Client: The target is a GIY-YIG domain-containing protein from Pseudomonadota: MRERTPCVYILASRPRGTLYIGVTSDLPGRLYQHRNGVTAGFVARYNVQRLVYFETCEAMDGAIAREKQLKRWHREWKLNLIERANPEWNDLASGLGIAEPLSPGD

The starting nanobody is: QVQLQESGGGLVQAGGSLRLSCAASGSDYRIYNMGWYRQAPGKEREFVAGILSSGSTSYADSVKGRFTISRDNDTVYLQMNSLKPEDTAVYYCAADAASRSGSTSGYIYWGQGTQVTVSS

Here is the predicted structure of the unmutated complex.
């Protein structure tokens, strides 16, 4: 899972809460940065850290285009998209091997 | 592929009404959400109204109380009342659909747009 794969991802503060949409070629590394306060701004200000959705892409240009699409989606459609694959709003980061920043034992 | 065909646009005087329709067609797709966006010259495309497959509706603040969205399977309608010159735009039908044989990741599909012009 440490392969460099372009991804579009969505973070949430809680189920149906505040959303953040981002793009990266290294999702595990980017999540570590978000959770350890390395990235300033919206994620840090609003504690938007739970990974609730992601898509892999073949190329970074495709991932960037997808990110722009999703940012323009009506909020309810974004919530519906997330709930199709993750109806319980589970934190998908544990499936990637990422521990919570404040829970080093798991 | 999902294809969307709009109809019902045109020229109307302020205070008037129009009814837009959009039929979606395609095989091997599930359509989750349908709705309408609009784009005025020099502006970005903006959400107008949407309806989930469950029937739940949403509206932009600028059209609440004047526009009504409804849906019959894969056909969506927009009843536009009390039209104002600022409603002038190309109106695009939009559908959020995913392949039945692929991932549940949906994409927005767009119609070609229908012009609505409201004269003062």
């Amino acid at each position: 899972m440490r392969e460099r794969t372009p991804c579009v991802y969505i973070l949430a503060s809680r189920p149906r809460g505040t959303l953040y949409i981002g793009v990266t070629s290294d999702l595990p590394g980017r999540l570590y940065q978000h959770r350890n306060g390395v990235t300033a701004g919206f994620v840090a200000r609003y504690n938007v850290q739970r990974l609730v959705y992601f898509e892999t892409c073949e190329a970074m240009d495709g991932a960037i285009a997808r990110e722009k699409q999703l940012k323009r989606w009506h909020r309810e459609w974004k919530l519906n998209l997330i709930e199709r694959a993750n109806p319980e709003w589970n934190d998908l980061a544990s499936g990637l091997g990422i521990a919570e920043p404040l829970s080093p034992g798991d | 592929q999902v294809q969307l065909q709009e109809s019902g646009g045109g020229l109307v005087q302020a205070g008037g009404s129009l009814r837009l329709s959009c039929a979606a067609s395609g095989s091997d797709y599930r359509i989750y959400n349908m709705g309408w966006y609009r784009q005025a010259p020099g502006k970005e495309r903006e959400f107008v109204a949407g309806i989930l497959s469950s029937g739940s509706t949403s509206y932009a603040d600028s059209v609440k109380g004047r526009f009504t969205i409804s849906r019959d399977n894969d056909t969506v309608y927009l009843q536009m009342n009390s039209l104002k010159p600022e409603d002038t735009a190309v109106y695009y039908c939009a559908a959020d659909a995913a392949s039945r044989s692929g991932s549940t990741s949906g994409y927005i599909y767009w119609g070609q747009g229908t012009q609505v012009t409201v004269s003062s």

Consultant: Every structure and outcome here is computed, with no measurements behind it.

Client: Numbering sequentially along each chain, does mutating the binder's serine 58 to alanine leave affinity intact?

Consultant: No, predicted affinity drops. Ser58, in CDR2, rests against the target's His74 and hydrogen-bonds to it. Alanine lacks the hydroxyl, a plausible cause, though the mutant has no reliable pose to inspect.

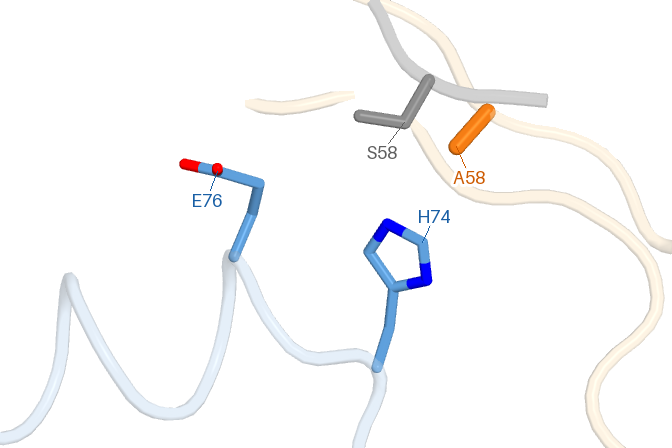
Serine 58 to alanine near target His74 and Glu76, with the old side chain gray, the new one orange and target residues blue. In every panel, a dashed line is a polar contact in that particular model; a bond that most other predictions lack is treated as absent in the text.

Client: If the binder acquires asparagine 33 to histidine, which way does binding move?

Consultant: Sharply downward, the prediction says. Asn33, in CDR1, lies against the target's Trp77. A ring may fit poorly there, but the mutant's placement is uncertain.

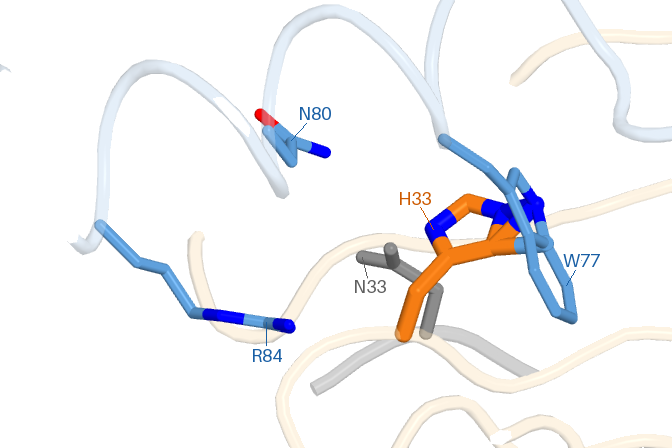
Asparagine 33 to histidine near target Trp77, Asn80 and Arg84.

Client: Suppose we swap in serine 58 to aspartate and tyrosine 107 to threonine. An upgrade?

Consultant: Yes, a predicted upgrade. Asp58 keeps the hydrogen bond to target His74, despite the like charge of target Glu76 nearby. In CDR3, Thr107 trades tyrosine's packing on target Arg66 for a hydrogen bond to target Gln69, and the binder's Ser105 picks up a bond to Arg66. Either mutation could be responsible, and both enter the working design.

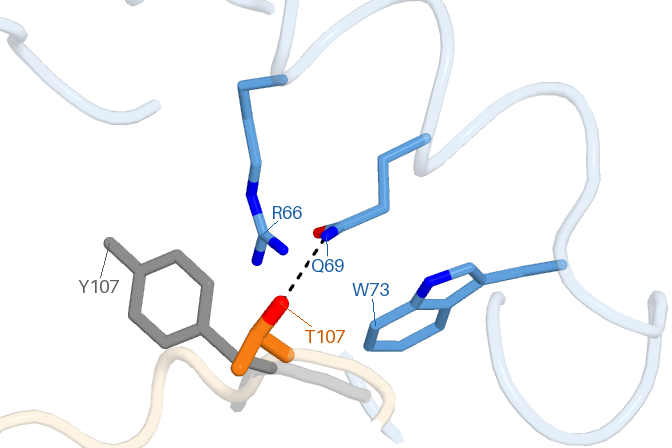
Tyrosine 107 to threonine near target Arg66, Gln69 and Trp73.

Client: Does aspartate 96 to glutamate leave affinity intact?

Consultant: Predicted affinity actually increases, so Glu96 stays. Both acids at this CDR3 position touch the target's Trp73 and Trp77 and form a salt bridge with its Arg84. The extra methylene may make that arrangement more comfortable. The binder's Leu52 gains contact with target Asn80, while other contacts disappear, including Thr107's bond to Gln69.

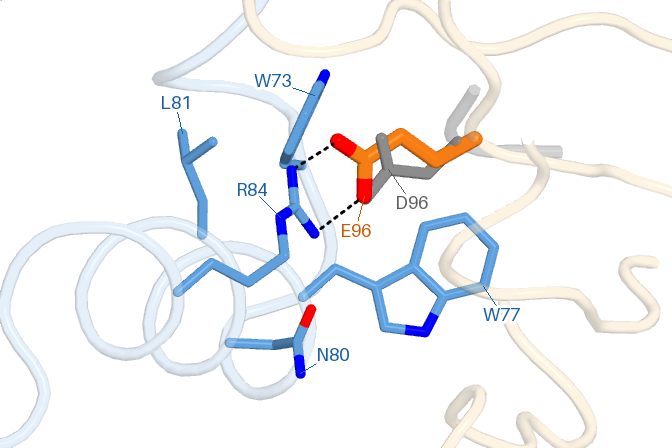
Aspartate 96 to glutamate near target Trp73, Trp77 and Arg84.

Client: If this working design acquires asparagine 33 to histidine, where does binding go?

Consultant: Far downward, as modelled. Asn33 by now hydrogen-bonds to target Asn80 as well as touching Trp77. Histidine touches both but makes no such bond, and the binder's Leu52 loses Asn80 too. The small amide seems to fit better.

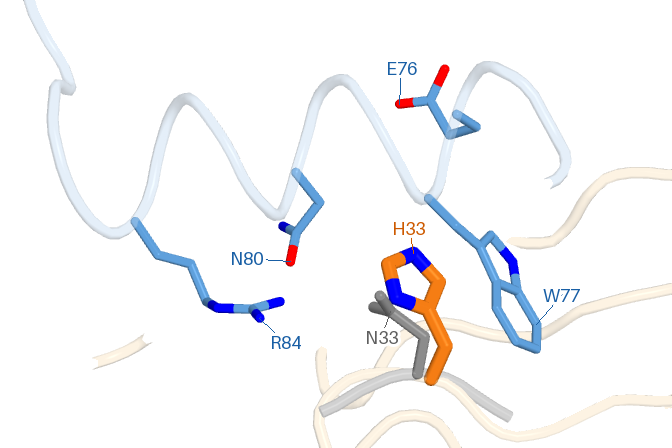
Asparagine 33 to histidine near target Glu76, Trp77 and Asn80.

Client: Would serine 53 to glutamate, threonine 104 to proline and serine 105 to glycine be an upgrade?

Consultant: More of a wash in the prediction, so none is kept. Position 53 makes no lasting contact either way. Gly105 gives up serine's hydrogen bonds to the target's Tyr53, Glu55 and Arg66. Pro104, where threonine had no stable contact, touches target Ala85 and bonds to Arg84 through its backbone, perhaps compensating.

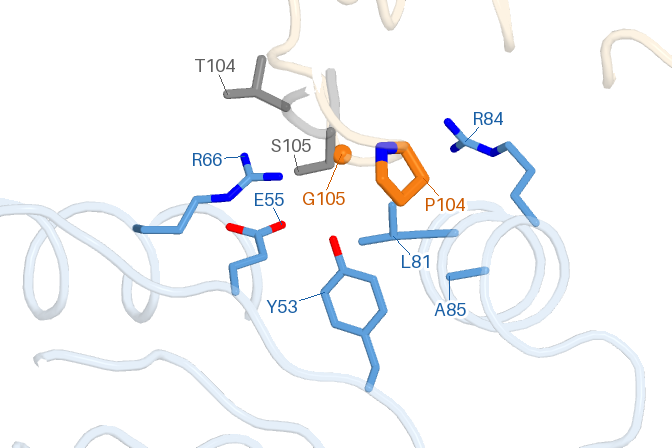
Serine 105 to glycine and threonine 104 to proline near target Tyr53, Glu55, Arg66, Arg84 and Ala85.

Client: Does affinity survive aspartate 58 to serine, threonine 104 to glycine and serine 105 to proline?

Consultant: No, predicted affinity drops steeply. Ser58 still bonds to target His74, and position 104 stays uninvolved. Pro105 merely leans on target Glu55, without serine's hydrogen bonds. The previous mutant lost those harmlessly, so altered loop shape or the loss of Asp58 may contribute.

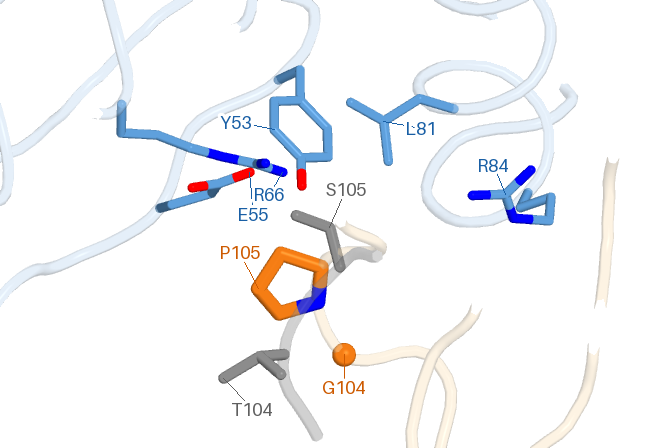
Serine 105 to proline and threonine 104 to glycine near target Tyr53, Glu55 and Arg66.

Client: With serine 53 to glutamate, serine 99 to arginine and glycine 106 to serine, which way does binding move?

Consultant: Upward, most likely, and all three join the working design. Ser106 keeps glycine's backbone bond to target Arg66 and adds a hydrogen bond to target Arg84, while the binder's Ser105 loses its bond to Arg66. Positions 53 and 99 have no persistent contacts before or after. The new bond is a tempting explanation, but it isn't isolated.

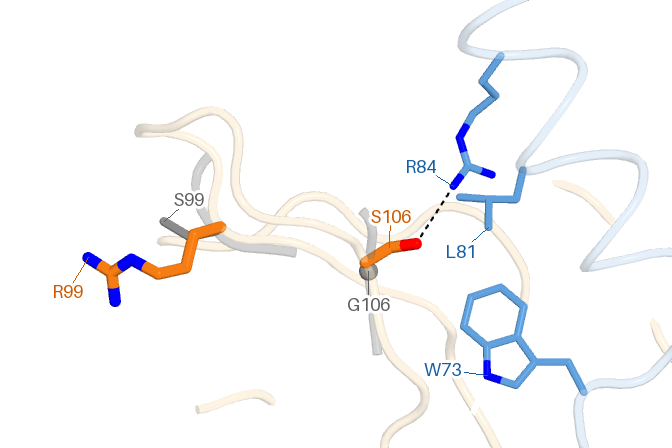
Glycine 106 to serine and serine 99 to arginine, with target Trp73, Leu81 and Arg84.

Client: Suppose we try aspartate 58 to alanine, serine 106 to glycine and isoleucine 108 to leucine. An upgrade?

Consultant: No, a large predicted downgrade. Ala58 loses the hydrogen bond to target His74, and Gly106 the one to Arg84. Leu108 keeps isoleucine's contacts with target Trp73 and Trp77 and adds Gln69, but the binder's Glu96 slips off Trp77. The lost polar bonds may outweigh new ones from the binder's Tyr37 and Thr104.

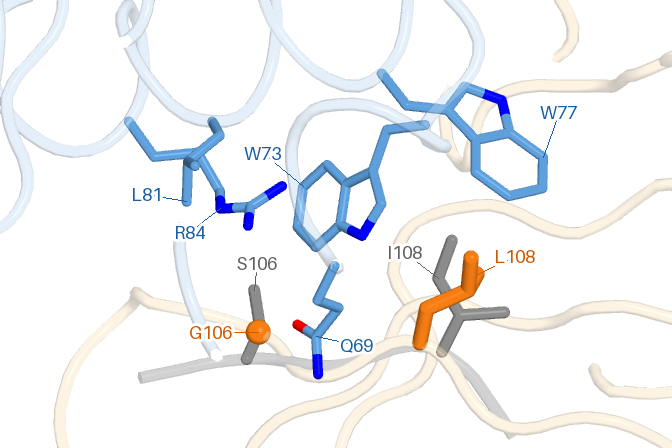
Serine 106 to glycine and isoleucine 108 to leucine near target Gln69, Trp73, Trp77 and Arg84.

Client: Do tyrosine 32 to glutamate and serine 105 to histidine leave affinity intact?

Consultant: No, computed affinity falls a long way. Tyr32, in CDR1, lies against target Arg84. Glu32 forms a salt bridge with it and bonds to target Asn80, but the binder's Glu96 and Asn33 lose those same interactions, suggesting competition for partners. His105 rests on target Tyr53 and Glu55 without serine's bond to Glu55.

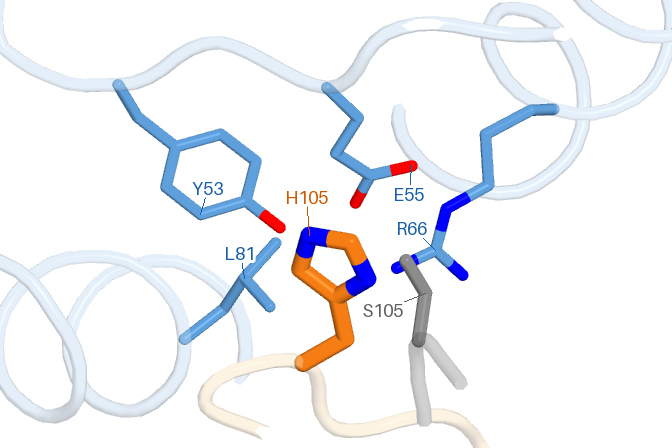
Serine 105 to histidine near target Tyr53, Glu55 and Arg66.

Client: If the working design acquires glycine 35 to isoleucine, where does binding go?

Consultant: Steeply downward, by prediction. Gly35 only grazes the target's Trp77, and the mutant yields no trustworthy pose. Glycine's lack of a side chain probably leaves room that the tryptophan needs.

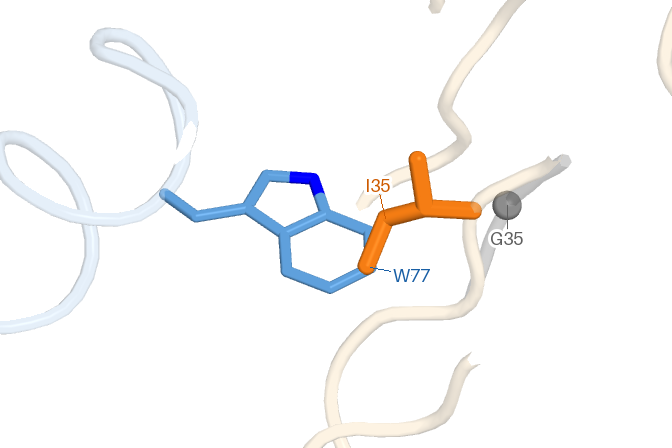
Glycine 35 to isoleucine, overlaid on the working design's pose, near target Trp77.

Client: Would glutamate 96 to tyrosine with isoleucine 108 to tryptophan be an upgrade?

Consultant: No, a major predicted downgrade, with no dependable pose. Both original residues fit against target Trp73 and Trp77. Two larger rings could crowd that patch, and tyrosine cannot replace the salt bridge to target Arg84.

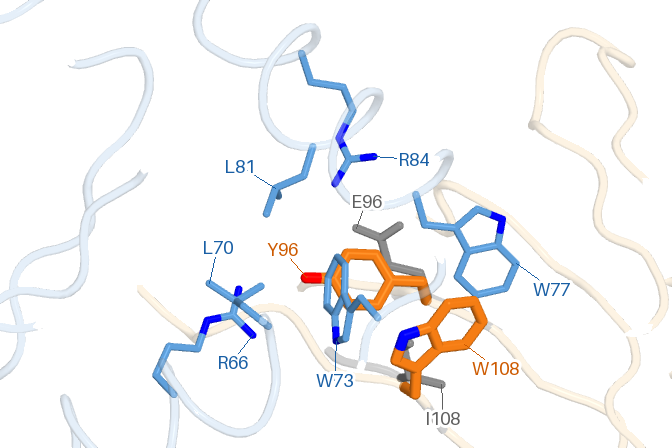
Glutamate 96 to tyrosine and isoleucine 108 to tryptophan, overlaid on the working design's pose, near target Trp73, Trp77 and Arg84.

Client: Does affinity hold with tyrosine 32 to glutamate and serine 105 to arginine?

Consultant: No, predicted affinity drops heavily. Arg105 turns serine's hydrogen bond with target Glu55 into a salt bridge, but sits near the positive target Arg66. Glu32 again pairs with target Arg84 while the binder's Glu96 loses that bridge. This repetition casts suspicion on Glu32, though it never appears alone.

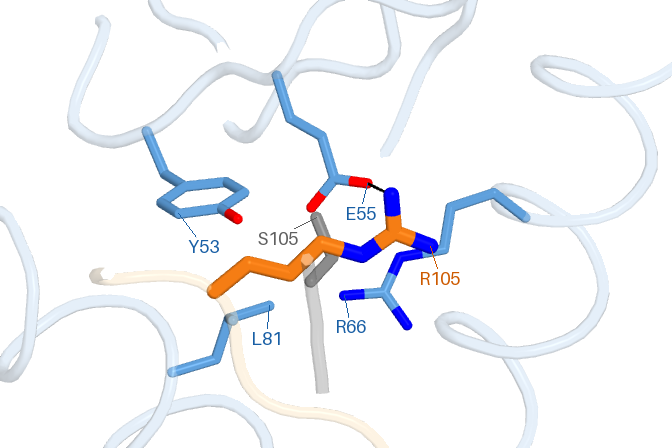
Serine 105 to arginine near target Glu55 and Arg66.

Client: With asparagine 33 to isoleucine and glycine 35 to methionine, which way does binding move?

Consultant: Far downward, most likely, and the pose is unresolved. Isoleucine cannot make asparagine's hydrogen bond to target Asn80, and methionine adds bulk beside target Trp77. Either could be enough.

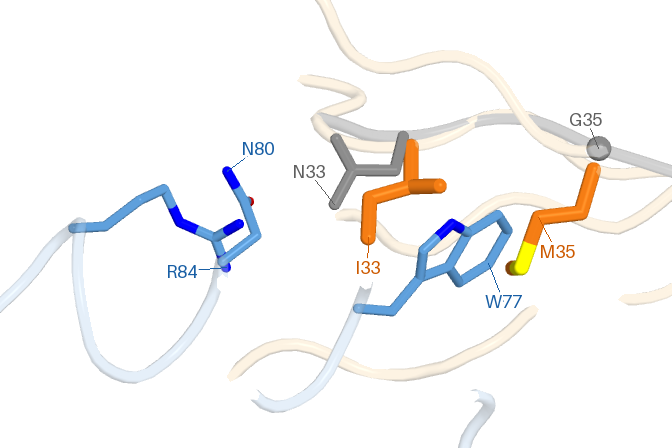
Asparagine 33 to isoleucine and glycine 35 to methionine, overlaid on the working design's pose, near target Trp77 and Asn80.

Client: Suppose we swap in glycine 35 to tryptophan. An upgrade?

Consultant: No, a severe predicted downgrade, again without a credible pose. Like isoleucine and methionine here, tryptophan probably needs more space than target Trp77 leaves.

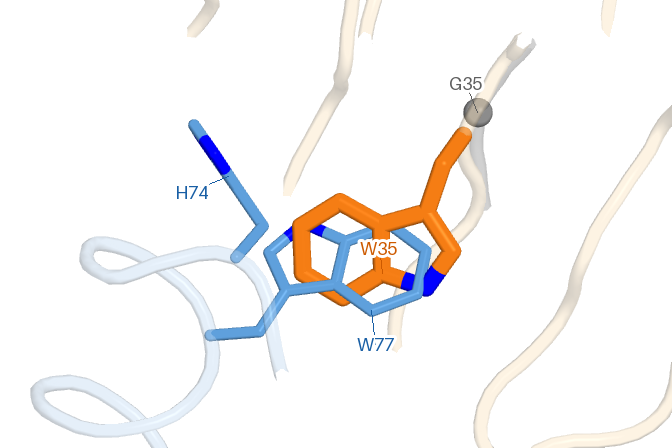
Glycine 35 to tryptophan, overlaid on the working design's pose, near target His74 and Trp77.

Client: Does serine 106 to leucine leave affinity intact?

Consultant: No, modelled affinity drops sharply. Leucine keeps the backbone bond to target Arg66 and nestles against Asn80, Leu81 and Arg84, but loses serine's bond to Arg84. The binder's Asn33 and Leu52 lose Asn80, and its Glu96 loses Trp73, so the added bulk apparently unsettles the wider interface.

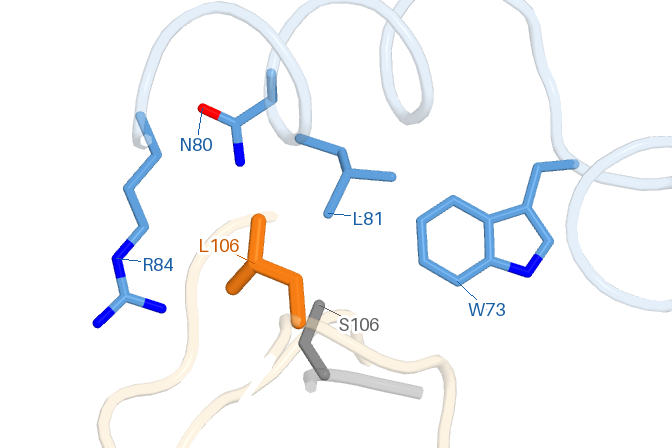
Serine 106 to leucine near target Asn80, Leu81 and Arg84.

Client: Given tyrosine 32 to phenylalanine, serine 105 to aspartate and serine 106 to asparagine, where does binding go?

Consultant: A long way down, as computed. Phe32 preserves the packing on target Arg84. Asp105 puts a negative charge beside target Glu55, where serine made a hydrogen bond. Asn106 keeps the backbone bond to target Arg66 and touches Leu81, but drops the bond to Arg84. Repulsion and lost bonds could both contribute.

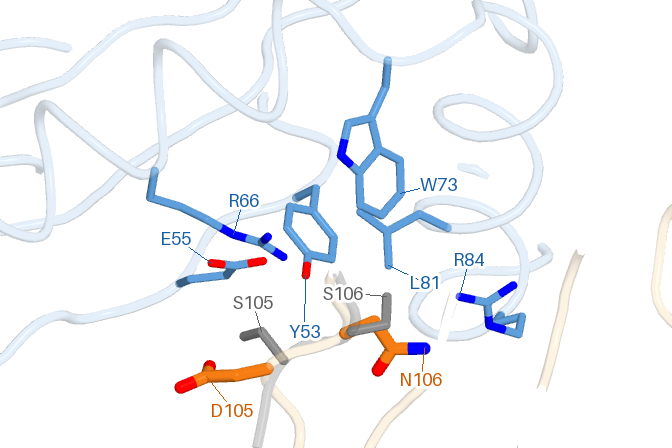
Serine 106 to asparagine and serine 105 to aspartate near target Glu55, Arg66, Leu81 and Arg84.

Client: Would asparagine 33 to phenylalanine be an upgrade?

Consultant: No, a large predicted downgrade, with no convincing pose. Phenylalanine cannot hydrogen-bond to target Asn80, and its ring may crowd target Trp77.

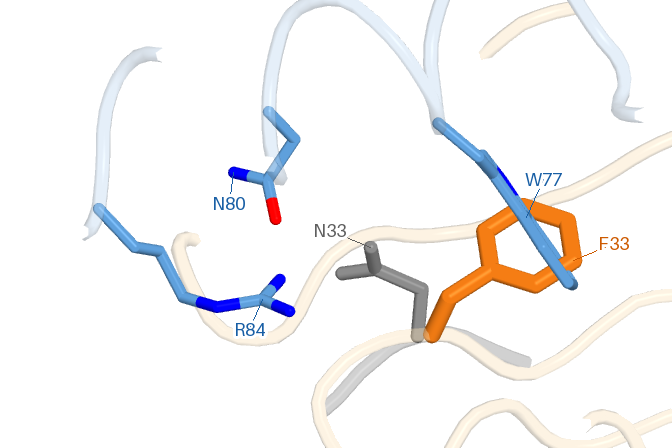
Asparagine 33 to phenylalanine, overlaid on the working design's pose, near target Trp77 and Asn80.

Client: Do asparagine 33 to serine, leucine 52 to phenylalanine and threonine 107 to asparagine leave affinity intact?

Consultant: No, predicted affinity falls substantially. Ser33 still touches target Trp77 but misses the bond to Asn80. Phe52 adds Trp77 to leucine's contacts with target Glu76 and Asn80. Asn107 only brushes the target, losing the bond to Gln69 that threonine has regained in the working design. Extra packing seems not to repay the missing bonds.

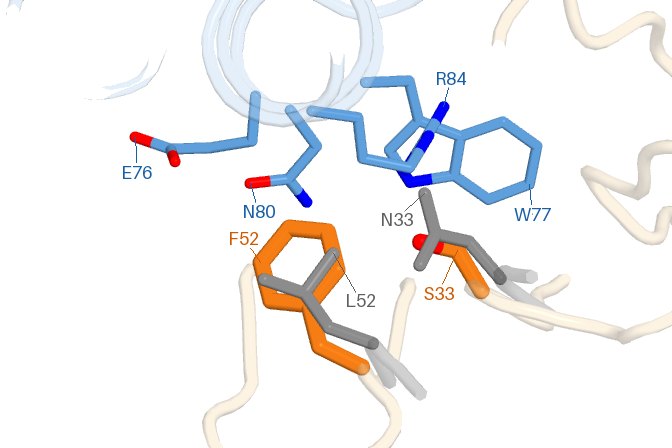
Leucine 52 to phenylalanine and asparagine 33 to serine near target Glu76, Trp77 and Asn80.

Client: Which design comes out best?

Consultant: The working design carrying Glu53, Asp58, Glu96, Arg99, Ser106 and Thr107. It is predicted to bind far better than the start, with a confidently modelled interface: QVQLQESGGGLVQAGGSLRLSCAASGSDYRIYNMGWYRQAPGKEREFVAGILESGSTDYADSVKGRFTISRDNDTVYLQMNSLKPEDTAVYYCAAEAARRSGSTSSTIYWGQGTQVTVSS

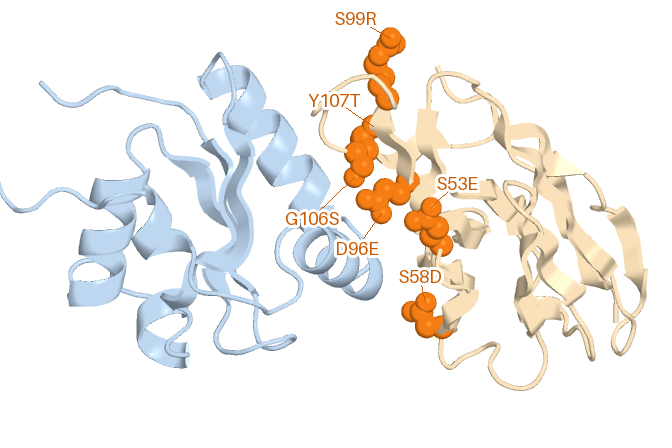
The final complex, target pale blue and binder pale orange, with side chains that differ from the start as orange spheres.

Client: What does this target want from a binder?

Consultant: The predictions favor a close fit around the target's Trp73 and Trp77, supplied by the binder's Glu96 and Ile108, with Asn33 against Trp77 and glycine leaving room at 35. Target Arg84 is best served by an acid at 96, glutamate over aspartate, with Tyr32 alongside and a small polar serine at 106, whose backbone holds target Arg66.

Around that core, they favor modest hydrogen-bonding side chains: Asn33 for target Asn80, Asp58 for His74, Ser105 for Glu55 and Thr107 for Gln69, although the last three are never shown to help alone. The binder's Phe47 and Leu52 add nonpolar packing at His74 and at Glu76 and Asn80, respectively.

They disfavor rings at 33, bulk at 35 or 106, and alanine at 58. Less certainly, because these come in combinations, they disfavor large aromatics at 96 and 108, a competing acid at 32, and charge at 105, between the target's oppositely charged Glu55 and Arg66.